Designing a minibinder against a Thermoprotei manganese transport regulator

The target was the manganese transport regulator from Thermoprotei.

Target sequence: MVRKRCEEYLEAIYGMIVSGENPGIRKLARVLGVKPSSVVEYLRKMCEQGYIIYEQGGKINLTARGFRIAQEICRRHKLIKDFLIEIGVPEEIAEKDACYIEHGIHEVTLAKLEEFLEKKFLRTK

Starting binder: SPNSLDKESKDIILEFAEKHEDAKKKGKGDSDIAQINLEAYEKLAKALEGKKSSYLNRLMTQALKEAIKYYKEAGEKEAAEVVLKKLKELEKSQ

Structure prediction before any mutation:
């Protein structure tokens, strides 16, 4: 089981990697709204858990396992946000609510949201 | 961005994350784990052909290092030496 805070770090690191940026302690601290020292402490725990690797020059690399978890979190975010928008929630609020929900939602609920969106999309075609 | 990951590369990473998890669940031996890592390197190298990605190069480097580690743990010194040559070639191209 992956903790909510770990998922937030993985999501931030993943976003940087997939957009072609190199993850860095100062960038992560800024994005996550925490002190750089807190980022260093947490990344060490994540390295021990096999989600990241510290590389030469102090660079942060996301392991394939960490990549898979982060990608799943981002998929959850998109599904939740899309559902909220579909039922009439303004986009800015849907974004914020998706951020809160994505770490605590059960997979059965996500599957039902995805099924709903797929059926709605097909009906509007 | 010129360094953005494409879908093919993402799919390969996810495939090998699943293979590693499955191997761990089934209690696969060190030689099998080494082969998973070597296969990951080979697929990523093909997908990267003519492209640039610092993340993929670092992931490929780690995959080769893990393959060497697990071949050595399995007592397969010749296989480890073959992979070490691949790692040196990759490092020269960076």
């Amino acid at each position: 089981m992956v903790r909510k805070r770990c998922e937030e770090y993985l999501e931030a690191i993943y976003g940087m990697i997939v957009s072609g940026e190199n993850p860095g302690i100062r960038k992560l601290a800024r994005v996550l709204g925490v002190k750089p020292s807190s980022v260093v402490e947490y990344l060490r725990k994540m390295c021990e858990q096999g989600y990241i690797i510290y590389e030469q020059g102090g660079k942060i690399n996301l392991t394939a396992r960490g990549f898979r978890i982060a990608q799943e979190i981002c998929r959850r975010h998109k599904l939740i946000k899309d559902f909220l928008i579909e039922i009439g929630v303004p986009e800015e609020i849907a974004e914020k609510d998706a951020c809160y929900i994505e770490h605590g939602i059960h997979e059965v609920t996500l599957a039902k949201l995805e099924e709903f969106l797929e059926k709605k999309f097909l009906r509007t075609k | 961005s010129p360094n953005s990951l494409d879908k093919e590369s993402k799919d390969i990473i996810l495939e090998f994350a699943e293979k590693h998890e499955d191997a761990k669940k089934k209690g696969k031996g060190d030689s099998d784990i080494a082969q998973i890592n070597l296969e990951a390197y080979e697929k990523l190298a093909k997908a990267l052909e003519g492209k640039k990605s610092s993340y993929l190069n670092r992931l490929m480097t780690q995959a080769l290092k893990e393959a060497i580690k697990y071949y050595k743990e399995a007592g397969e010194k010749e296989a480890a030496e073959v992979v070490l040559k691949k790692l040196k070639e990759l490092e020269k191209s960076q």

All structures and binding effects described here are computational predictions, and none was measured experimentally.

Round 1 introduced Ser1Gly and Ser4Ala, and the complex was predicted to be much more stable. Both changes lay in the binder's N-terminal loop. Ser4 had only grazed the target's Val18, Ser19 and Gly20, whereas Ala4 settled against Ser19, perhaps because a methyl group is easier to bury than a hydroxyl. Position 1 stayed peripheral, and binder Arg58 stopped packing against target Glu55. The pair was carried forward in the new parent, the best design so far.

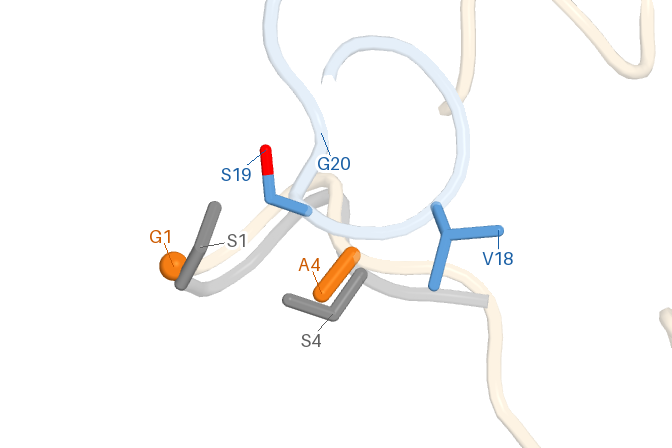
Ser4Ala and Ser1Gly near target Val18, Ser19 and Gly20, with old side chains gray, new ones orange and target residues blue. Dashes in these pictures mark polar contacts in a single prediction; the text follows the consensus of the predictions, so the two can differ.

In round 2, the Asn3Glu, Glu18Met and Arg58Tyr variant, set against the parent, was modelled as a far weaker binder. It could not be placed reliably on the target. In the parent, Asn3 had rested on the target's Gly20, Arg58 on its Asn61, and Glu18 had formed a salt bridge with its Arg68. Methionine cannot supply that charge pairing, though any of the changes could have been responsible.

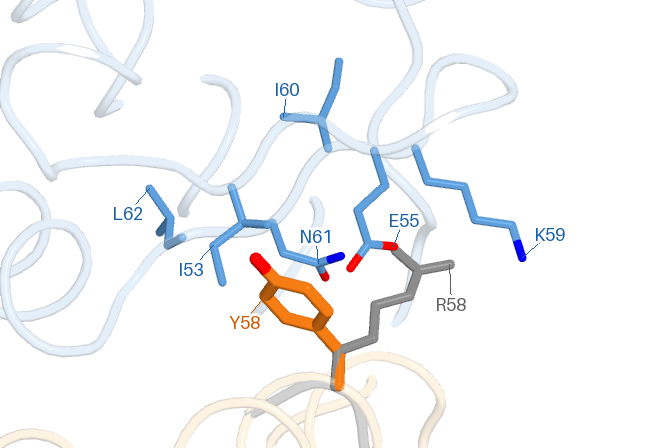
Arg58Tyr laid onto the parent's pose, near target Ile53, Glu55 and Asn61.

In round 3, engagement of the target by the Tyr55Phe and Leu59Phe variant was predicted to persist about unchanged. Phe55, in binder helix 3, kept the packing against target Ile17, Asn61 and Phe67 but lost contact with Leu62, including the backbone hydrogen bond. Phe59 leaned on target Ala64 as binder Ile13 left it, and Gly1 gained a backbone hydrogen bond with target Ser19. The tyrosine hydroxyl seemed dispensable in this combination, but the parent was retained.

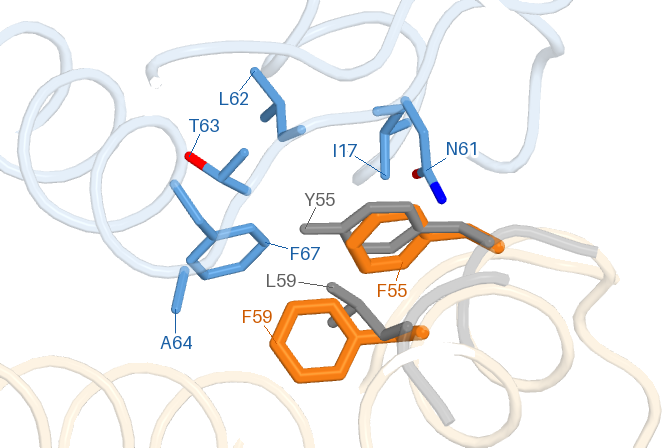
Tyr55Phe and Leu59Phe among target Ile17, Asn61, Leu62, Ala64 and Phe67.

Against the parent, the Lys10Arg and Asn37Ser variant of round 4 won on predicted affinity. Arg10, in helix 1, lay against the target's Val18 and Phe67 just as lysine had, both having a long aliphatic stem suited to nonpolar neighbors. Position 37, in helix 2, had no lasting target contact before or after. The contacts did not explain the gain. This variant became the parent.

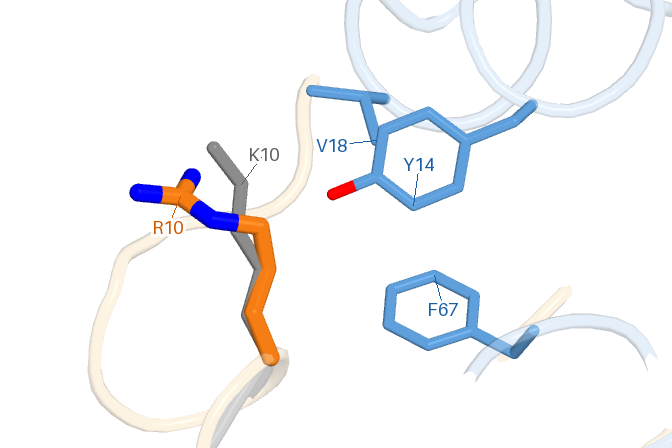
Lys10Arg beside target Tyr14, Val18 and Phe67.

When the binder acquired Ala17Thr and Glu91Leu in round 5, the computed complex was much less stable, with no dependable binding geometry. Ala17 in helix 1 had fitted against the target's Ala64 and Arg68, while Glu91 in helix 4 had made no regular contact. A branched, polar threonine may have crowded the meeting of the helices, although an effect of Leu91 on the binder's fold could not be excluded.

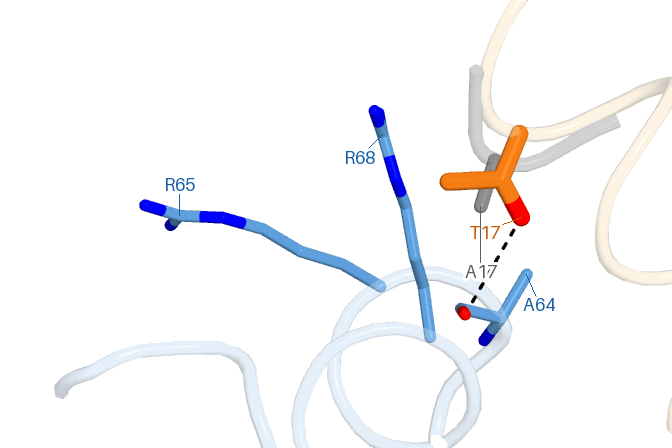
Ala17Thr beside target Ala64, Arg65 and Arg68.

Round 6 tested Leu5Ile and Ala17Tyr, giving a far weaker predicted binder whose position on the target was uncertain. Leu5 had tied down the N-terminal loop, hydrogen bonding backbone to backbone with target Val18 while its side chain lay on Val18 and Phe67. Isoleucine branches closer to the backbone and might have disturbed that fit. Tyrosine probably also needed much more room than Ala17 had occupied.

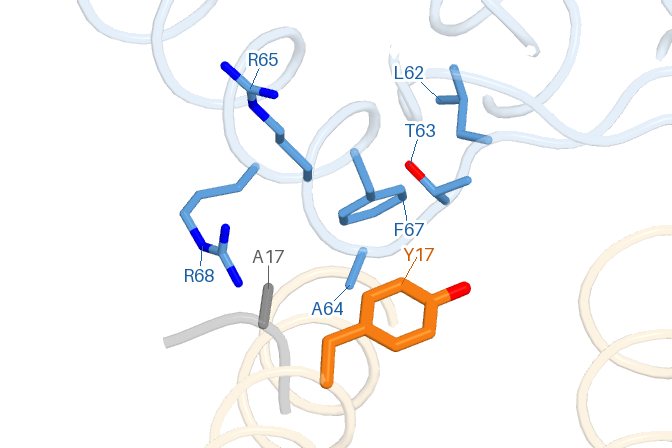
Ala17Tyr near target Ala64, Arg65, Phe67 and Arg68.

With Leu5Met, Arg58Tyr and Leu59His in round 7, modelled engagement waned sharply, and no trustworthy arrangement emerged. In this parent, Arg58 had lain along the target's Ile53, Glu55 and Asn61, with a salt bridge to Glu55, and Leu59 had touched its Thr63. The variant put rings at both helix 3 positions and a more flexible side chain at the Leu5 anchor. Their effects could not be separated.

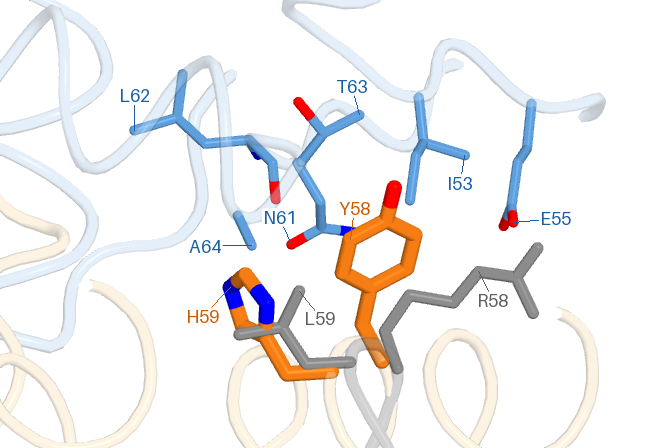
Arg58Tyr and Leu59His laid onto the parent's pose, near target Ile53, Glu55, Asn61 and Thr63.

The Gly1Tyr, Glu18Pro and Glu21Gln variant of round 8 lost heavily to the parent on predicted affinity. Its placement was unresolved. Gly1 had merely brushed target Ser19, but binder Glu18 and Glu21 had each formed a salt bridge with target Arg68. Both charges were removed, and proline, which lacks a backbone amide hydrogen, may also have distorted helix 1.

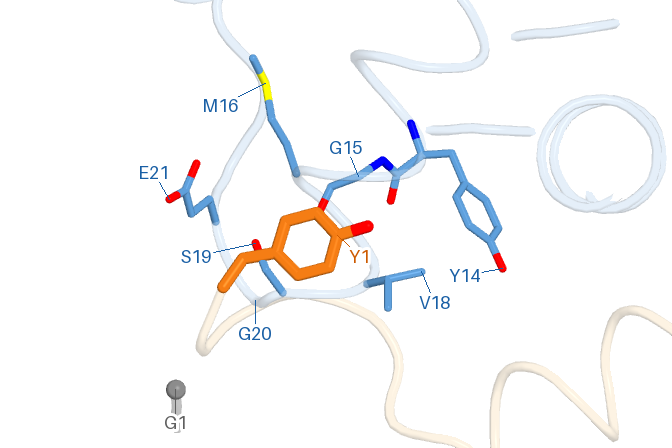
Gly1Tyr laid onto the parent's pose, near target Val18, Ser19 and Gly20.

Round 9 brought Asn3Asp, Phe16Ala and Ala17Thr, and the complex was expected to be far less stable. The model found no convincing way to seat the binder. Asn3 had contacted the target's Gly20, and Phe16 and Ala17 had both covered its Ala64. Removing the ring while enlarging its neighbor plausibly spoiled that nonpolar fit, though threonine was again not tested alone.

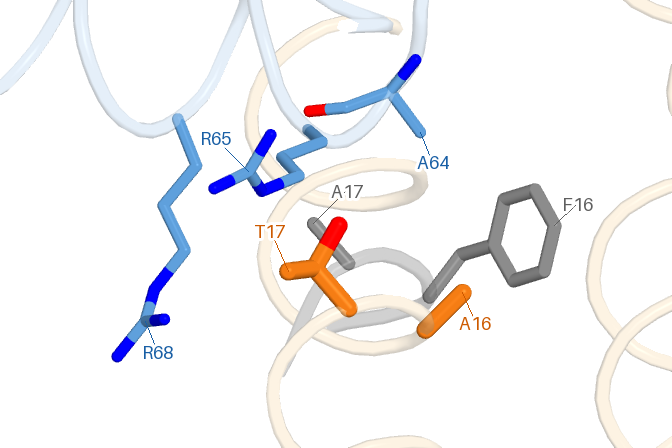
Ala17Thr and Phe16Ala laid onto the parent's pose, near target Ala64, Arg65 and Arg68.

In round 10, the Ala4Val and Leu5Glu variant was computed to be a much weaker binder than the parent, without a well-defined binding mode. Ala4 had sat on the target's Ser19 and Leu5 on its Val18 and Phe67. A carboxylate is costly to bury against such hydrophobic side chains, which made Glu5 a likely contributor, possibly along with the extra bulk of Val4.

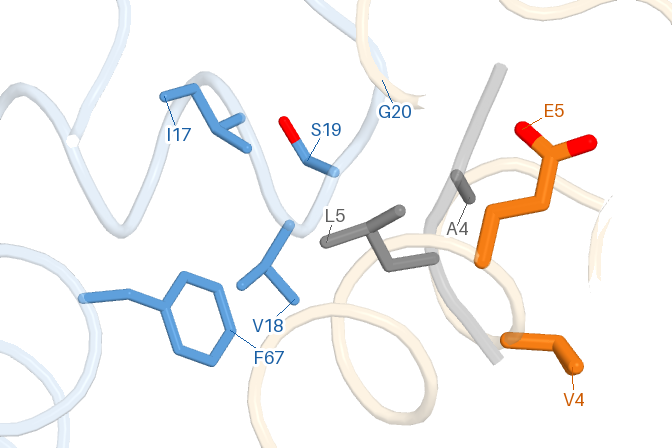
Leu5Glu and Ala4Val laid onto the parent's pose, near target Val18, Ser19 and Phe67.

Predicted engagement by the round 11 variant, Ile13Met and Tyr55Val, fell steeply, and its orientation could not be established. Ile13 had packed against the target's Ala64 and Phe67, and Tyr55 had spanned its Ile17, Asn61, Leu62 and Phe67. Valine was probably too short to fill the space that either tyrosine or phenylalanine had occupied. The share owed to Met13 was unknown.

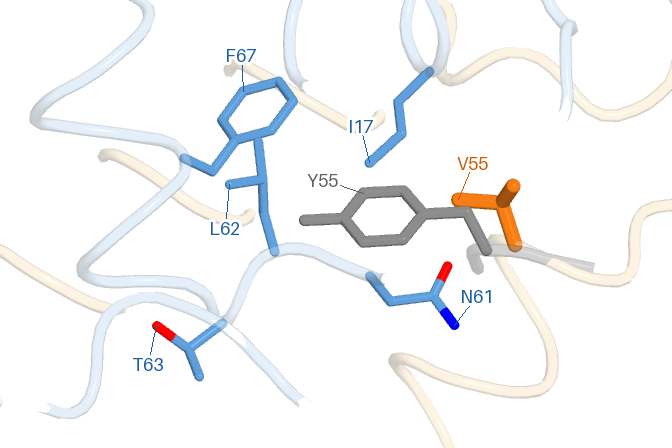
Tyr55Val laid onto the parent's pose, among target Ile17, Asn61, Leu62 and Phe67.

Against the parent, the Gly1Gln and Asn3Ser variant of round 12 roughly tied on predicted affinity. Gln1 gave up the faint contact with target Ser19, and Ser3 only skimmed target Gly20, where Asn3 had packed. The tip of the loop therefore appeared to contribute little and to tolerate these neutral polar residues. Neither change was kept.

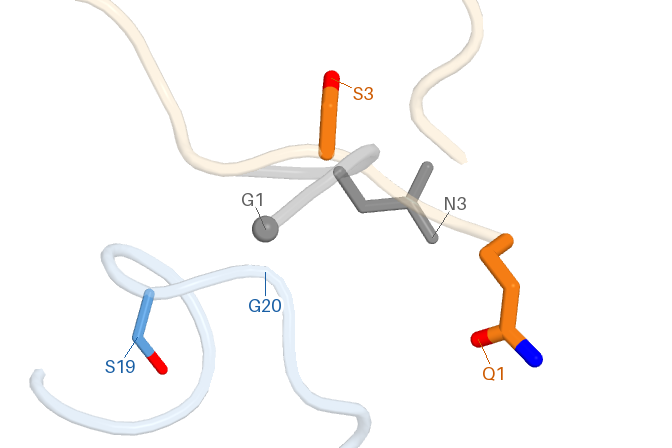
Asn3Ser and Gly1Gln beside target Ser19 and Gly20.

Once the binder took on Leu14Lys and Ala17Val in round 13, the modelled complex was far less stable. Leu14 had packed against target Phe67, Arg68 and Gln71. Lys14 kept only Arg68 and placed a positive charge beside it, which was probably repulsive. Val17 reached target Arg65 as well as Ala64 and Arg68. Elsewhere, Arg10 gained a hydrogen bond involving backbone with target Gln71, and Leu59 met target Ala64, but binder Ser54 lost its hydrogen bond to target Asn22, Gln62 left target Ile53, and Glu18 stopped packing on target Arg68.

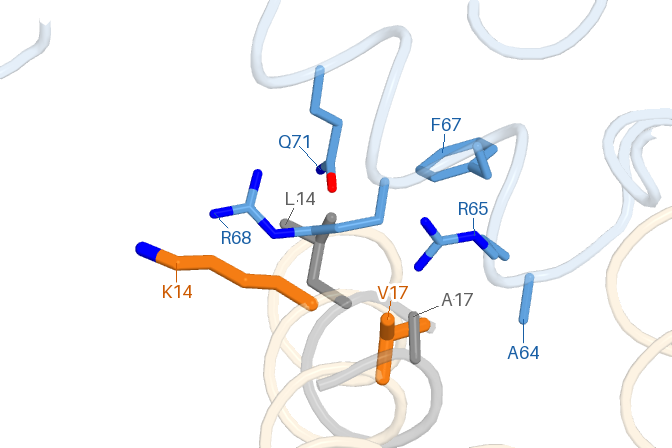
Ala17Val and Leu14Lys against target Ala64, Arg65, Phe67, Arg68 and Gln71.

Round 14 combined Gly1Ala, Leu5Lys and Tyr55Arg, producing a much weaker predicted binder that could not be positioned with any certainty. Gly1 had been marginal, but Leu5 and Tyr55 had both helped cover the target's hydrophobic patch around Ile17, Val18 and Phe67. Charged replacements would probably have been poorly solvated there.

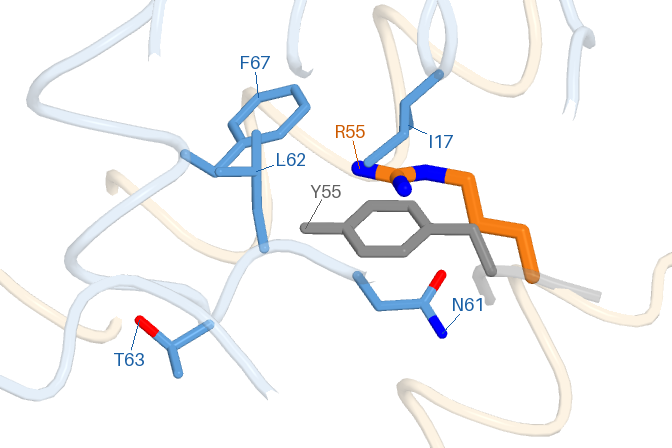
Tyr55Arg laid onto the parent's pose, among target Ile17, Asn61, Leu62 and Phe67.

In round 15, computed engagement by the Leu14Phe and Ala17Phe variant waned greatly. The binder shifted on the target: Phe14 exchanged target Gln71 for Ala64 while keeping Phe67 and Arg68, and Phe17 lay on target Asn61 instead of Ala64 and Arg68. Binder Asn3, Ala4 and Leu5 lost their packing on target Gly20, Ser19 and Phe67, respectively. Leu5 found target Ile17, and Arg10 and Ser53 made new hydrogen bonds to target Tyr14 and the Gly20 backbone. The rings seemed too large for the original fit.

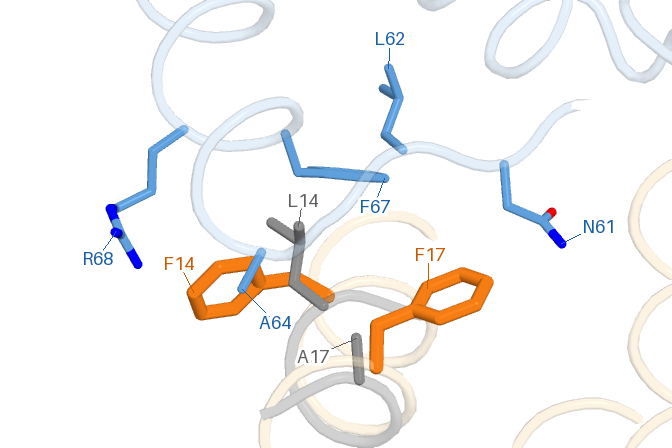
Leu14Phe and Ala17Phe near target Asn61, Ala64, Phe67 and Arg68, with the parent laid onto the variant's pose.

The Arg10Lys, Phe16Tyr and Arg58Ser variant of round 16 beat the parent on predicted affinity. The restored Lys10 still lay on target Val18 and Phe67, and Tyr16 still covered target Ala64. Ser58 replaced the salt bridge to target Glu55 with a hydrogen bond, stayed against Asn61 and let go of Ile53. Binder Gln62 gained a hydrogen bond to the backbone of target Leu62, while Glu18 ceased packing on target Arg68. The shorter serine may have let helix 3 sit better on the target's strands, but no change was isolated. All three were carried forward.

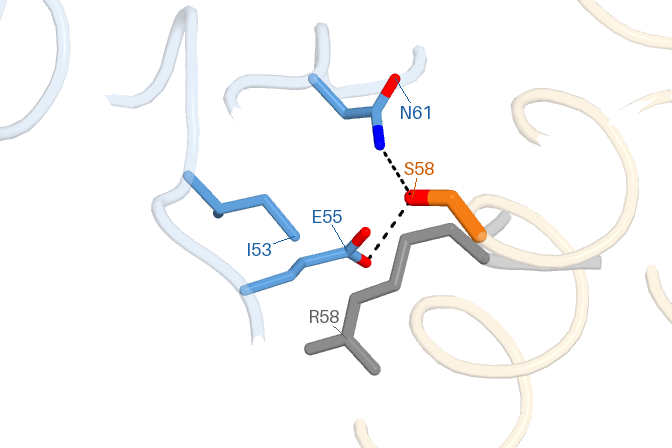
Arg58Ser beside target Ile53, Glu55 and Asn61.

With Tyr55Trp and Ser58Gln in round 17, the complex was predicted to be much less stable. Trp55 kept all of tyrosine's partners, and Gln58 added packing on target Ile53 and a hydrogen bond to Asn61. Binder Ser54 and Leu59 also picked up target Lys59 and Thr63, respectively. However, Ala4 and Leu5 lost their packing on target Ser19 and Val18, and Gln62 lost its hydrogen bond to target Leu62. The larger side chains may have improved local contact at the expense of the surrounding fit.

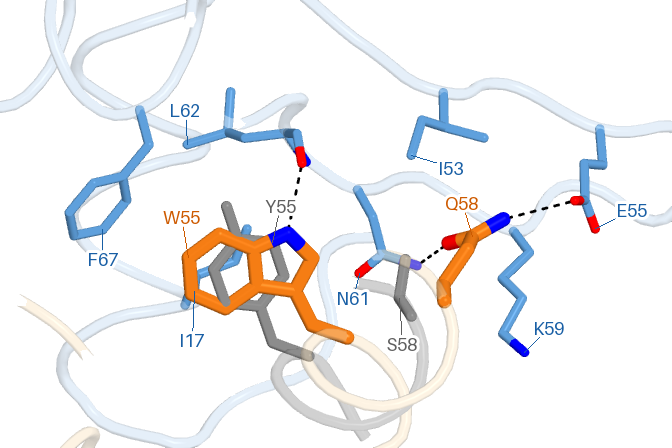
Tyr55Trp and Ser58Gln among target Ile17, Ile53, Glu55, Asn61, Leu62 and Phe67.

The best design overall came from round 16 and carried Ser1Gly, Ser4Ala, Phe16Tyr, Asn37Ser and Arg58Ser. It was predicted to bind far better than the starting binder, with a confidently modelled interface.

Final binder: GPNALDKESKDIILEYAEKHEDAKKKGKGDSDIAQISLEAYEKLAKALEGKKSSYLNSLMTQALKEAIKYYKEAGEKEAAEVVLKKLKELEKSQ

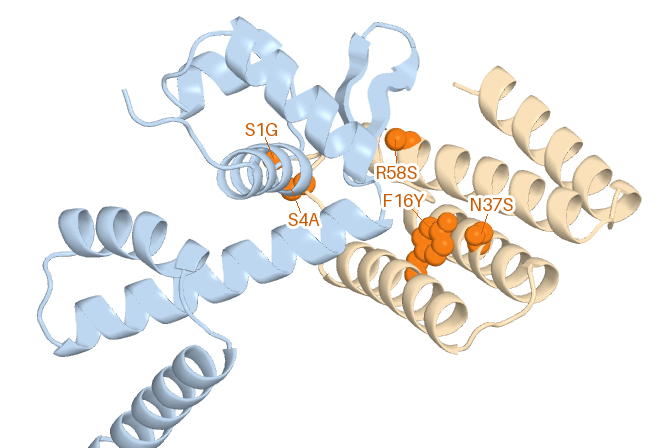
The final complex, with the target pale blue, the binder pale orange and side chains that differ from the start as orange spheres.

Although changes were always tested in combination, the predictions favored close nonpolar coverage of the target's Ile17, Val18, Ala64 and Phe67. On the binder, that meant Leu5, Ile13 and Leu14, the long stem of lysine or arginine at 10, phenylalanine or tyrosine at 16 and 55, and a small alanine at 17. Alanine at 4 suited target Ser19, while Ser58 and Gln62 supplied hydrogen bonds to target Glu55 and the Leu62 backbone. Binder positions 1 and 3 allowed some variation.

The predictions disfavored variants with anything larger than alanine at binder position 17, any tested replacement of Leu5, valine, arginine or tryptophan at 55, tyrosine at 58, or a lysine at 14 beside target Arg68. They favored preserving the fit of the N-terminal loop and both contacting helices together over adding bulk at any one site.